Biochemist: What is the target, and where is the site?

Structural biologist: It is YjhB, a NUDIX-family ADP-ribose pyrophosphatase from Novosphingobium, possibly just one domain. The site spans an N-terminal helix, a glutamate-rich helix, and nearby strands and loops. All structures and binding outcomes here are computational estimates, not measurements.

Biochemist: The target sequence is: MRLAWLRRFRATVYGCRIIALDEDGRVLLLRQTYGRDCWLAPGGGMRSGEDALETSRRELAEETNCTLVDARLVEELVEDYHGLKNVVQVVVGRVQGAAVADRREVREVAWFDRDALPDALGSMIHEGLERWIATWESGGG

The starting minibinder, our first parent, is: NPSSPESEANEKFIERQIGKVFPRLKFVKDLIKIVFELIKALEKAGGKDEEIKKKIAETLEFILEILKEIAQILEIILEALKQ

Here is the predicted structure of the unmutated complex.
């Protein structure tokens, strides 16, 4: 079956996925109070007039109460959900401040070693993680 | 206290949660359109295409998952309104 007609009824949705690193290179993940019980990279939808970096800084602060610094857009992904497309802006940066779950929309935050990511991971980051960090590190130069 | 910093922060929190519902509703609307077209395709196949039936079921299950998330977010909003 062709799905071409469905594209005329959808706007492209842009969101961010944040690879938030501490000084030891660990990745910040969170668990929401709603949805599937899994670990997720911080992130969310772009507001009108925001770019990917503005969205990422706002979302990290809102979800974890800490500040994203040295942030760079490293990749754009297209995720397919049952024939619908969602565009994800991958942003890498460093965290300033202590990450705190608000216990209202975010149940838990935690730092994970990049080689010991949790089994119940709902964000698709395994395959791209080292590539994204390498891109981020080289973009400064 | 509707004029306090805590009340203003709570209003922003509620606004943020409402902002999560709208894109999910759009997603559900688009998925329902997909289901409608799959039903039409099944009718053209005489009601006997098992691949189409499977796709309909999978899409409906995904819609249910999103609707559950919406309900949970609405509960968060309701709880926030008690503050």
């Amino acid at each position: 079956m062709r799905l071409a007609w469905l594209r005329r009824f959808r706007a492209t949705v842009y969101g961010c996925r944040i690879i938030a690193l501490d000084e030891d290179g660990r990745v910040l993940l969170l668990r929401q109070t709603y949805g599937r019980d899994c670990w997720l990279a911080p992130g969310g939808g772009m507001r009108s007039g925001e770019d990917a970096l503005e969205t990422s800084r706002r979302e990290l602060a809102e979800e974890t109460n800490c500040t994203l610094v040295d942030a760079r857009l490293v990749e754009e992904l297209v995720e397919d959900y049952h024939g619908l497309k969602n565009v994800v802006q991958v942003v890498v940066g460093r965290v300033q401040g202590a990450a705190v779950a608000d216990r209202r929309e975010v149940r838990e935050v935690a730092w994970f070693d990049r080689d010991a990511l949790p089994d119940a991971l709902g964000s698709m980051i395994h395959e791209g993680l080292e590539r994204w960090i390498a891109t981020w590190e080289s973009g400064g130069g | 206290n509707p004029s306090s910093p805590e009340s203003e922060a709570n209003e922003k929190f509620i606004e943020r949660q409402i902002g999560k519902v709208f894109p999910r509703l759009k997603f559900v609307k688009d998925l329902i359109k997909i289901v409608f077209e799959l039903i039409k395709a099944l009718e053209k196949a005489g009601g006997k295409d098992e691949e189409i039936k499977k796709k309909i079921a999978e899409t409906l299950e995904f819609i249910l998952e999103i609707l559950k998330e919406i309900a949970q977010i609405l509960e968060i909003i309701l709880e926030a309104l008690k503050q």

The first mutant combines F27M and D30Q. What do those residues touch?

Structural biologist: In the binder's first helix, Phe27 rests on target Tyr81 and Leu84, and Asp30 on target Arg10 and Leu84. Predicted binding is essentially unchanged, so the parent stays. Both replacements still meet Leu84, while Gln30 reaches target Ala11 and hydrogen-bonds to the Phe9 backbone, perhaps offsetting the loss of Tyr81.

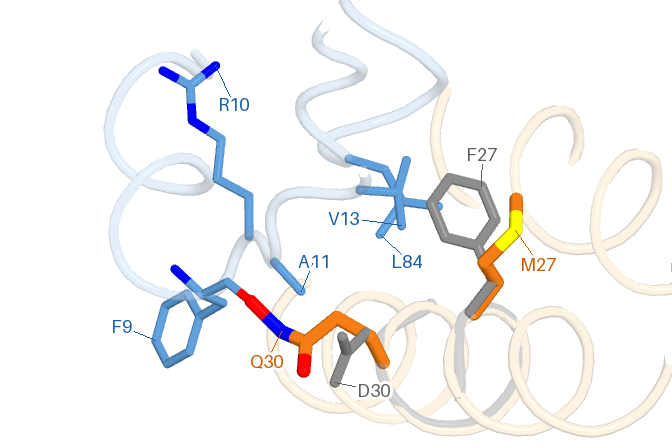
D30Q and F27M near target Phe9, Ala11 and Leu84, with old side chains gray, new ones orange and target residues blue. The close-ups each come from a single predicted structure, whose polar contacts are dashed; the text counts only contacts that most of the models share.

Biochemist: What about Q17K?

Structural biologist: Gln17, in the first helix, hydrogen-bonds to target Glu105 and lies against it. The mutant ranks far worse, with no reliable pose. Lysine looks complementary to glutamate, but binder Arg16 and Lys20 already pair with Glu105, so more positive charge may crowd the spot.

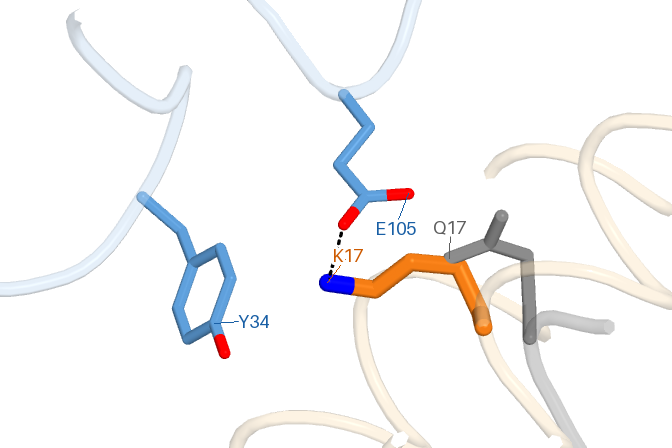
Q17K beside target Tyr34 and Glu105.

Biochemist: And F13Y's amide counterpart, F13Q, together with I34Y?

Structural biologist: Phe13 covers target Arg104 and Glu105, while binder Ile34 sits against target Leu6 and Leu84. The pair is predicted to weaken binding greatly, and no convincing complex emerges. Losing a ring or forcing one between leucines could be responsible.

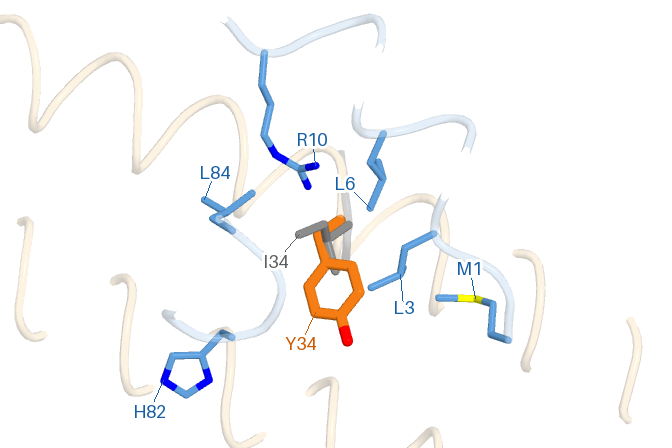
I34Y, overlaid on the parent's pose, near target Leu6, Arg10 and Leu84.

Biochemist: Suppose F13Y comes with E37Y?

Structural biologist: Phe13 has those same partners, and Glu37, farther along its helix, grazes target Met1 and Trp5. This mutant is predicted to bind much more weakly and cannot be placed with confidence. Either the added hydroxyl at 13 or the bulk at 37 may fit poorly.

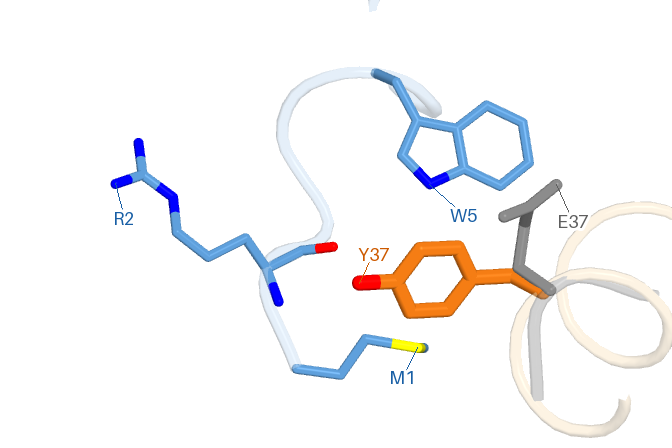
E37Y, overlaid on the parent's pose, near target Met1, Arg2 and Trp5.

Biochemist: How does R16K fare?

Structural biologist: Arg16 forms salt bridges with target Glu59, Glu62, Glu63 and Glu105, close to the like-charged Arg58. The mutation is expected to reduce affinity. Lysine keeps only Glu62 and Glu105, suggesting that arginine's broad guanidinium group spans this acidic cluster better.

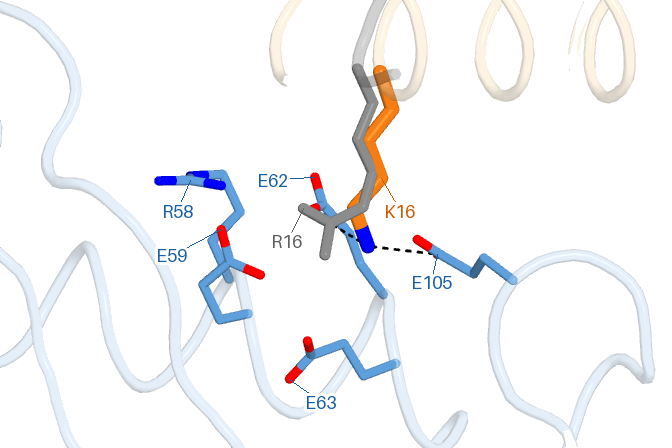
R16K among target Glu59, Glu62, Glu63 and Glu105.

Biochemist: What happens with D30W and E37M?

Structural biologist: Asp30 lies against target Arg10 and Leu84, and Glu37 brushes Met1 and Trp5. Together the mutations are predicted to diminish binding sharply, leaving no trustworthy pose. Tryptophan may be too large, though both also remove a negative charge near the target's arginine-rich N-terminus.

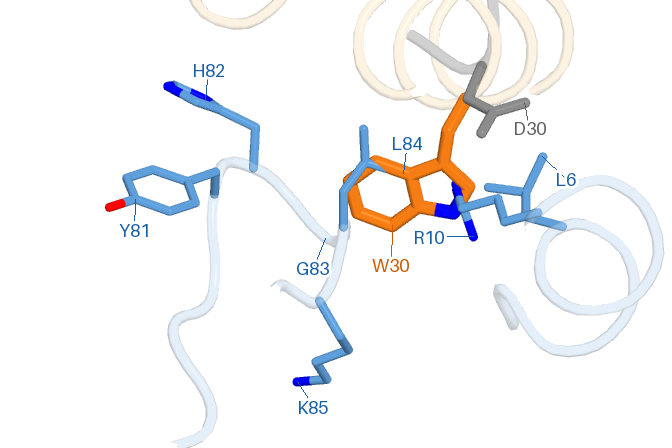
D30W, overlaid on the parent's pose, near target Arg10 and Leu84.

Biochemist: And F27N with K55V?

Structural biologist: Phe27 contacts target Tyr81 and Leu84, while Lys55, in the second helix, skims His82. The mutant ranks about level, and the parent stays. Asn27 retains Leu84, Val55 meets target Leu3, and binder Asp49 pairs with target Arg2. The ring at 27 seems dispensable, unless these gains mask its loss.

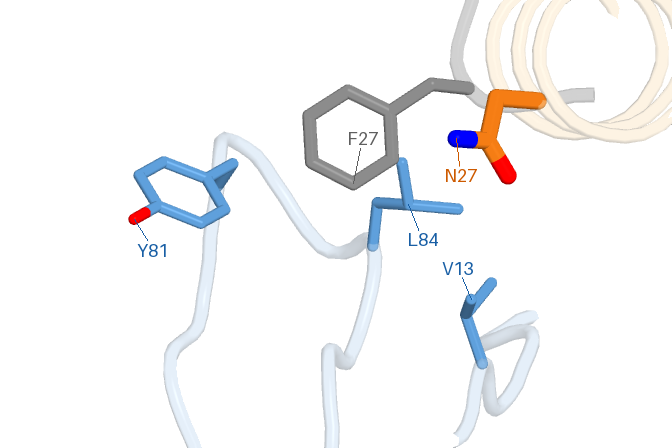
F27N near target Val13, Tyr81 and Leu84.

Biochemist: What do R24Y and I34L do?

Structural biologist: Arg24, in the first helix, only grazes target Tyr34, and binder Ile34 touches target Leu6 and Leu84. Predicted binding is much weaker. Tyr24 finds no lasting partner, and Leu34 trades Leu84 for target Phe9. Isoleucine's shape may matter, but these modest shifts hardly explain the drop.

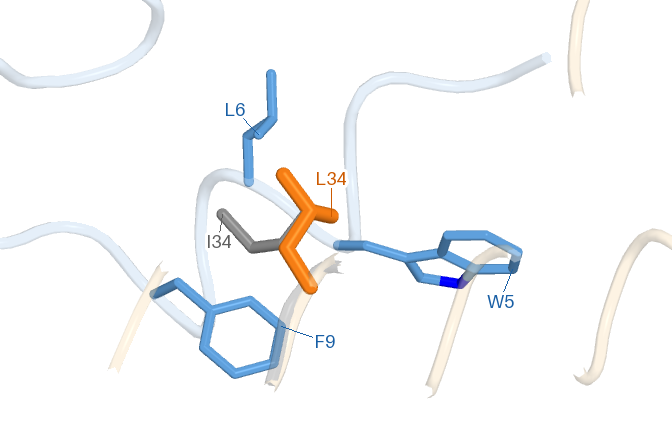
I34L near target Trp5, Leu6 and Phe9.

Biochemist: What about Q17M?

Structural biologist: It replaces the glutamine hydrogen-bonded to target Glu105. The mutant is predicted to bind more tightly and becomes the parent. Met17 lies against Glu105 without that bond, binder Lys20 now leans on Glu105 too, and binder Glu37 and Ala41 engage target Arg8 and Trp5, respectively. Unlike lysine, methionine may cover the glutamate's carbon chain without crowding the charges.

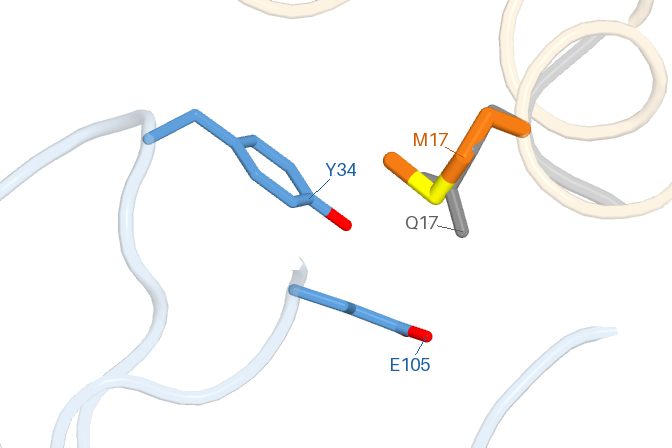
Q17M beside target Tyr34 and Glu105.

Biochemist: And I73K on that background?

Structural biologist: Ile73, in the second helix, rests on target Tyr34. The change is predicted to weaken binding. Lysine still reaches the ring, but binder Glu69 shifts from target Gly35 to Tyr34. A branched hydrophobic side chain probably suits this aromatic surface better.

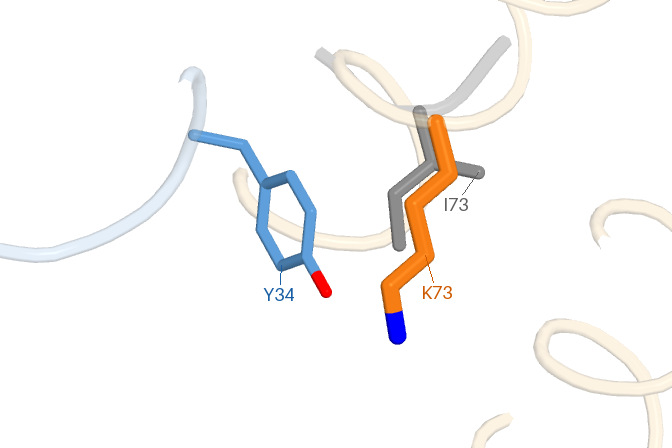
I73K beside target Tyr34.

Biochemist: How about N10S with R16G?

Structural biologist: Binder Asn10 hydrogen-bonds to target Arg104, and Arg16 now bridges target Glu59, Glu62 and Glu105. The mutant ranks far worse and has no dependable pose. Glycine removes those salt bridges and may loosen the helix, although serine could contribute too.

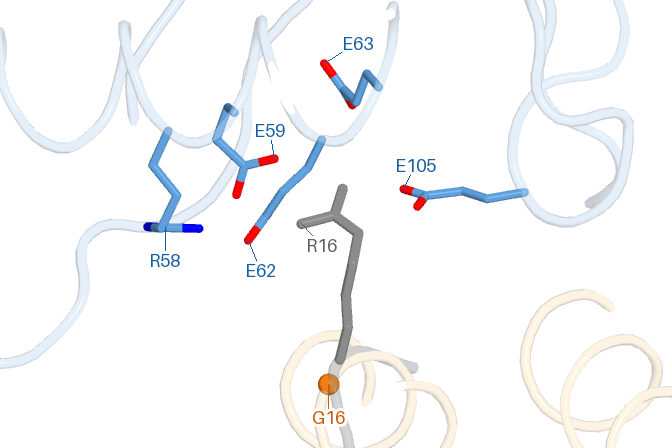
R16G, overlaid on the parent's pose, near target Glu59, Glu62 and Glu105.

Biochemist: What does D30V do?

Structural biologist: In this parent, Asp30 touches target Leu84. Expected affinity hardly moves, so aspartate stays. Valine adds target Phe9 and Arg10, but binder Ile34 loses Gly83 and Leu84, so the gains and losses may cancel.

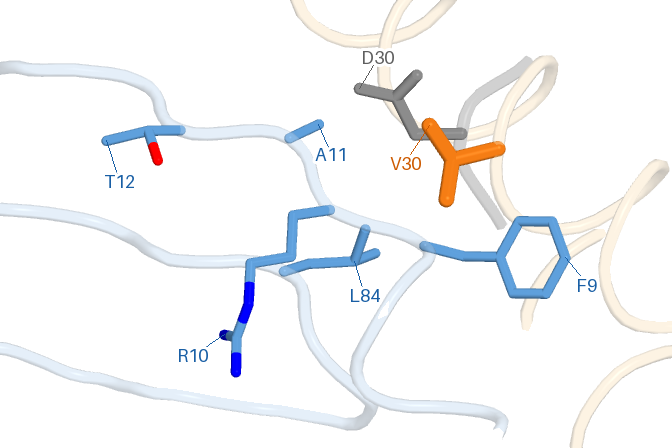
D30V near target Phe9, Arg10 and Leu84.

Biochemist: And E8Q with P23Q?

Structural biologist: Glu8 and Pro23, both in the first helix, make no persistent target contact. The pair is expected to enhance affinity and is carried forward. Gln8 remains out of contact and Gln23 just brushes target Gly45, so contacts don't explain it. Removing a proline might steady the helix, and losing a negative charge might help, but neither mutation appears alone.

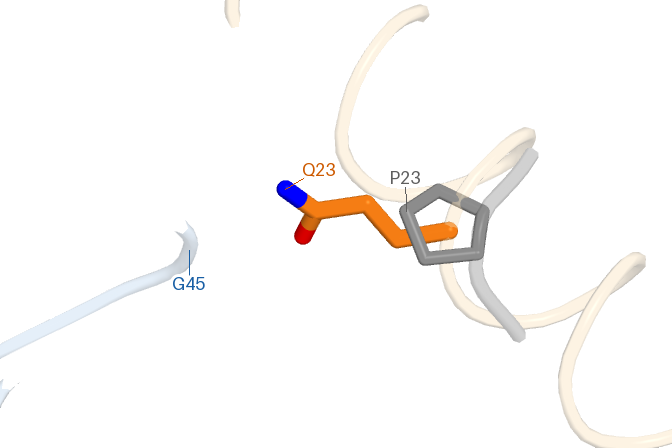
P23Q near target Gly45.

Biochemist: What comes of E58G?

Structural biologist: Binder Glu58, in the second helix, lightly touches target His82. The mutant ranks about the same and is not kept. Glycine remains marginally in contact, suggesting that the glutamate contributes little.

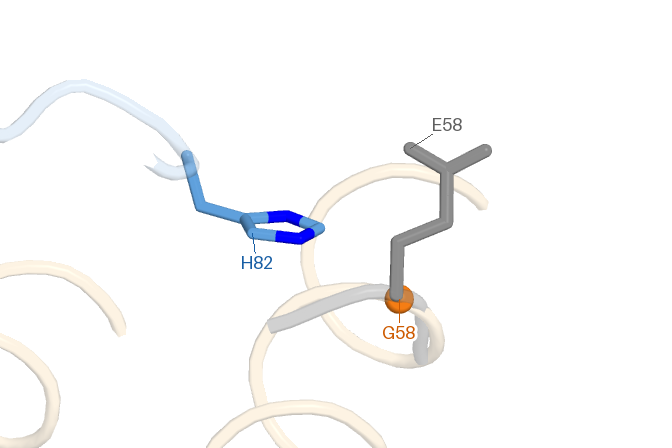
E58G near target His82.

Biochemist: How do R16Y and L38M fare together?

Structural biologist: Arg16 pairs with target Glu59, Glu62, Glu63 and Glu105, while Leu38, in the same helix, sits on target Trp5. They are predicted to diminish binding. Tyr16 hydrogen-bonds to Glu59 and Glu105 but carries no charge, and Met38 only skims Trp5. Either loss could matter.

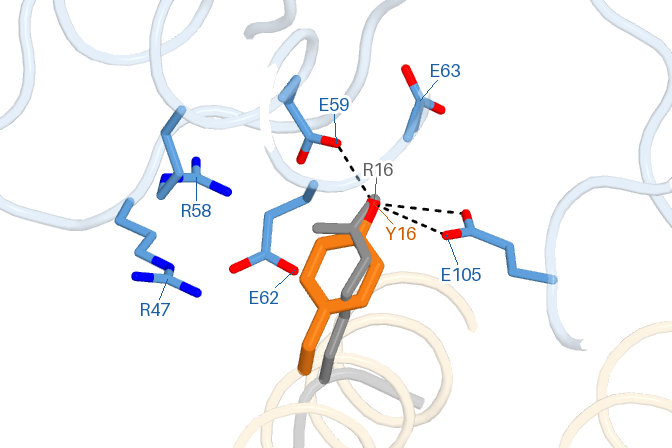
R16Y among target Glu59, Glu62, Glu63 and Glu105.

Biochemist: And F27M by itself?

Structural biologist: Phe27 now contacts target Val13, Tyr81 and Leu84. Predicted binding holds steady, and the parent stays. Methionine keeps just Leu84, again suggesting that the ring is optional. Binder Arg16 loses its bridges to target Glu59 and Glu62, though binder Lys20 picks up Glu59, perhaps compensating.

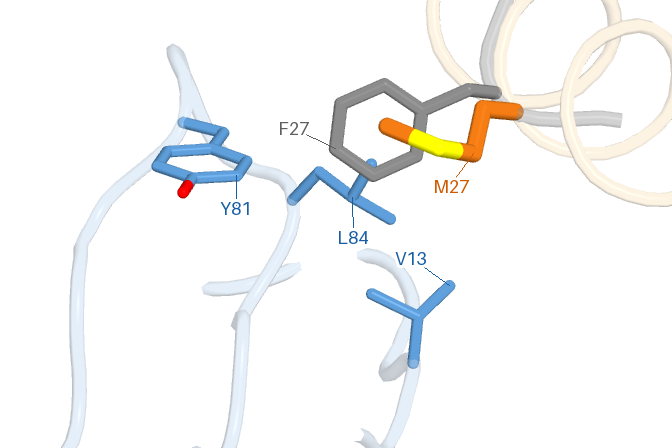
F27M near target Val13, Tyr81 and Leu84.

Biochemist: What about F27P with E65S?

Structural biologist: Phe27 has those same partners, and Glu65, in the second helix, lies against target Arg36. The mutant is predicted to bind more weakly. Pro27 keeps Val13 and Leu84, while Ser65 has no stable contact. Since methionine is tolerated at 27, helix strain from proline or the lost Arg36 contact seems likelier than the missing ring.

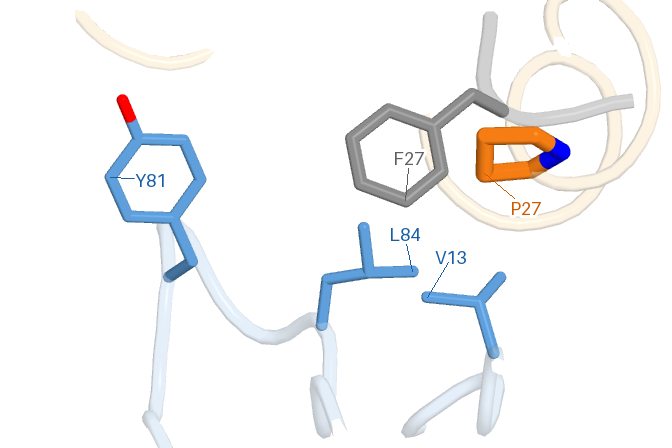
F27P near target Val13, Tyr81 and Leu84.

Biochemist: And T59R?

Structural biologist: Binder Thr59, in the second helix, rests on target His82. Expected affinity is about the same, so threonine stays. Arginine keeps the contact and adds a hydrogen bond to the His82 backbone, which may only repay the cost of ordering a long side chain.

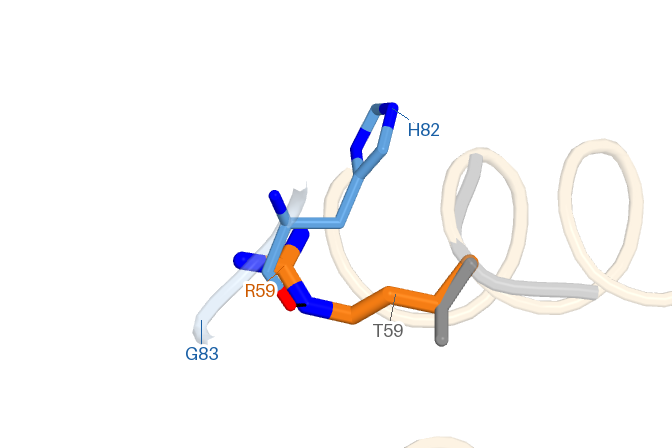
T59R beside target His82 and Gly83.

Biochemist: Which design is best overall?

Structural biologist: The one carrying E8Q, Q17M and P23Q. It ranks better than the start and has a confidently predicted interface. Its sequence is: NPSSPESQANEKFIERMIGKVFQRLKFVKDLIKIVFELIKALEKAGGKDEEIKKKIAETLEFILEILKEIAQILEIILEALKQ

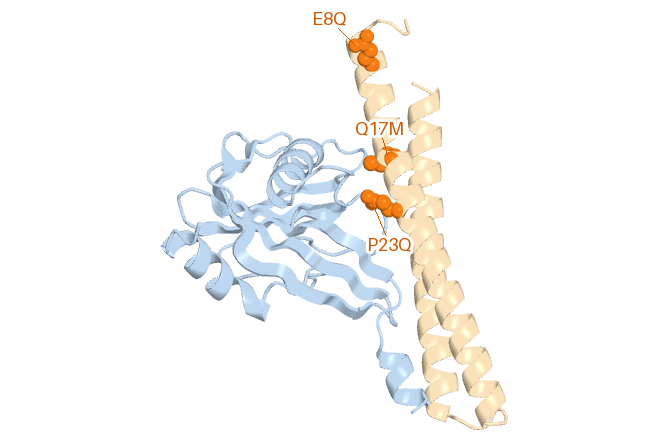
The final complex, with the target pale blue, the binder pale orange and side chains that differ from the start as orange spheres.

Biochemist: So what does this target want from a binder?

Structural biologist: The predictions favor arginine at binder position 16, facing the target's glutamate cluster, and methionine at 17 against Glu105, with Lys20 pairing alongside. They favor isoleucine over lysine at 73, on target Tyr34, and glutamines at 8 and 23 as a pair.

Binder Asn10 and Phe13 hold target Arg104, binder Ile34 meets Leu84, and binder Leu38 covers Trp5. Keeping them is prudent, though they change only in combinations. Binder Phe62 rests on target Tyr81 and His82 but is untested. Binder positions 27, 30, 58 and 59 accept some substitutions without predicted gain.

The predictions argue against lysine at 16, 17 or 73 and, less certainly, against an uncharged residue at 16, proline at 27, or large aromatics at 30, 34 and 37.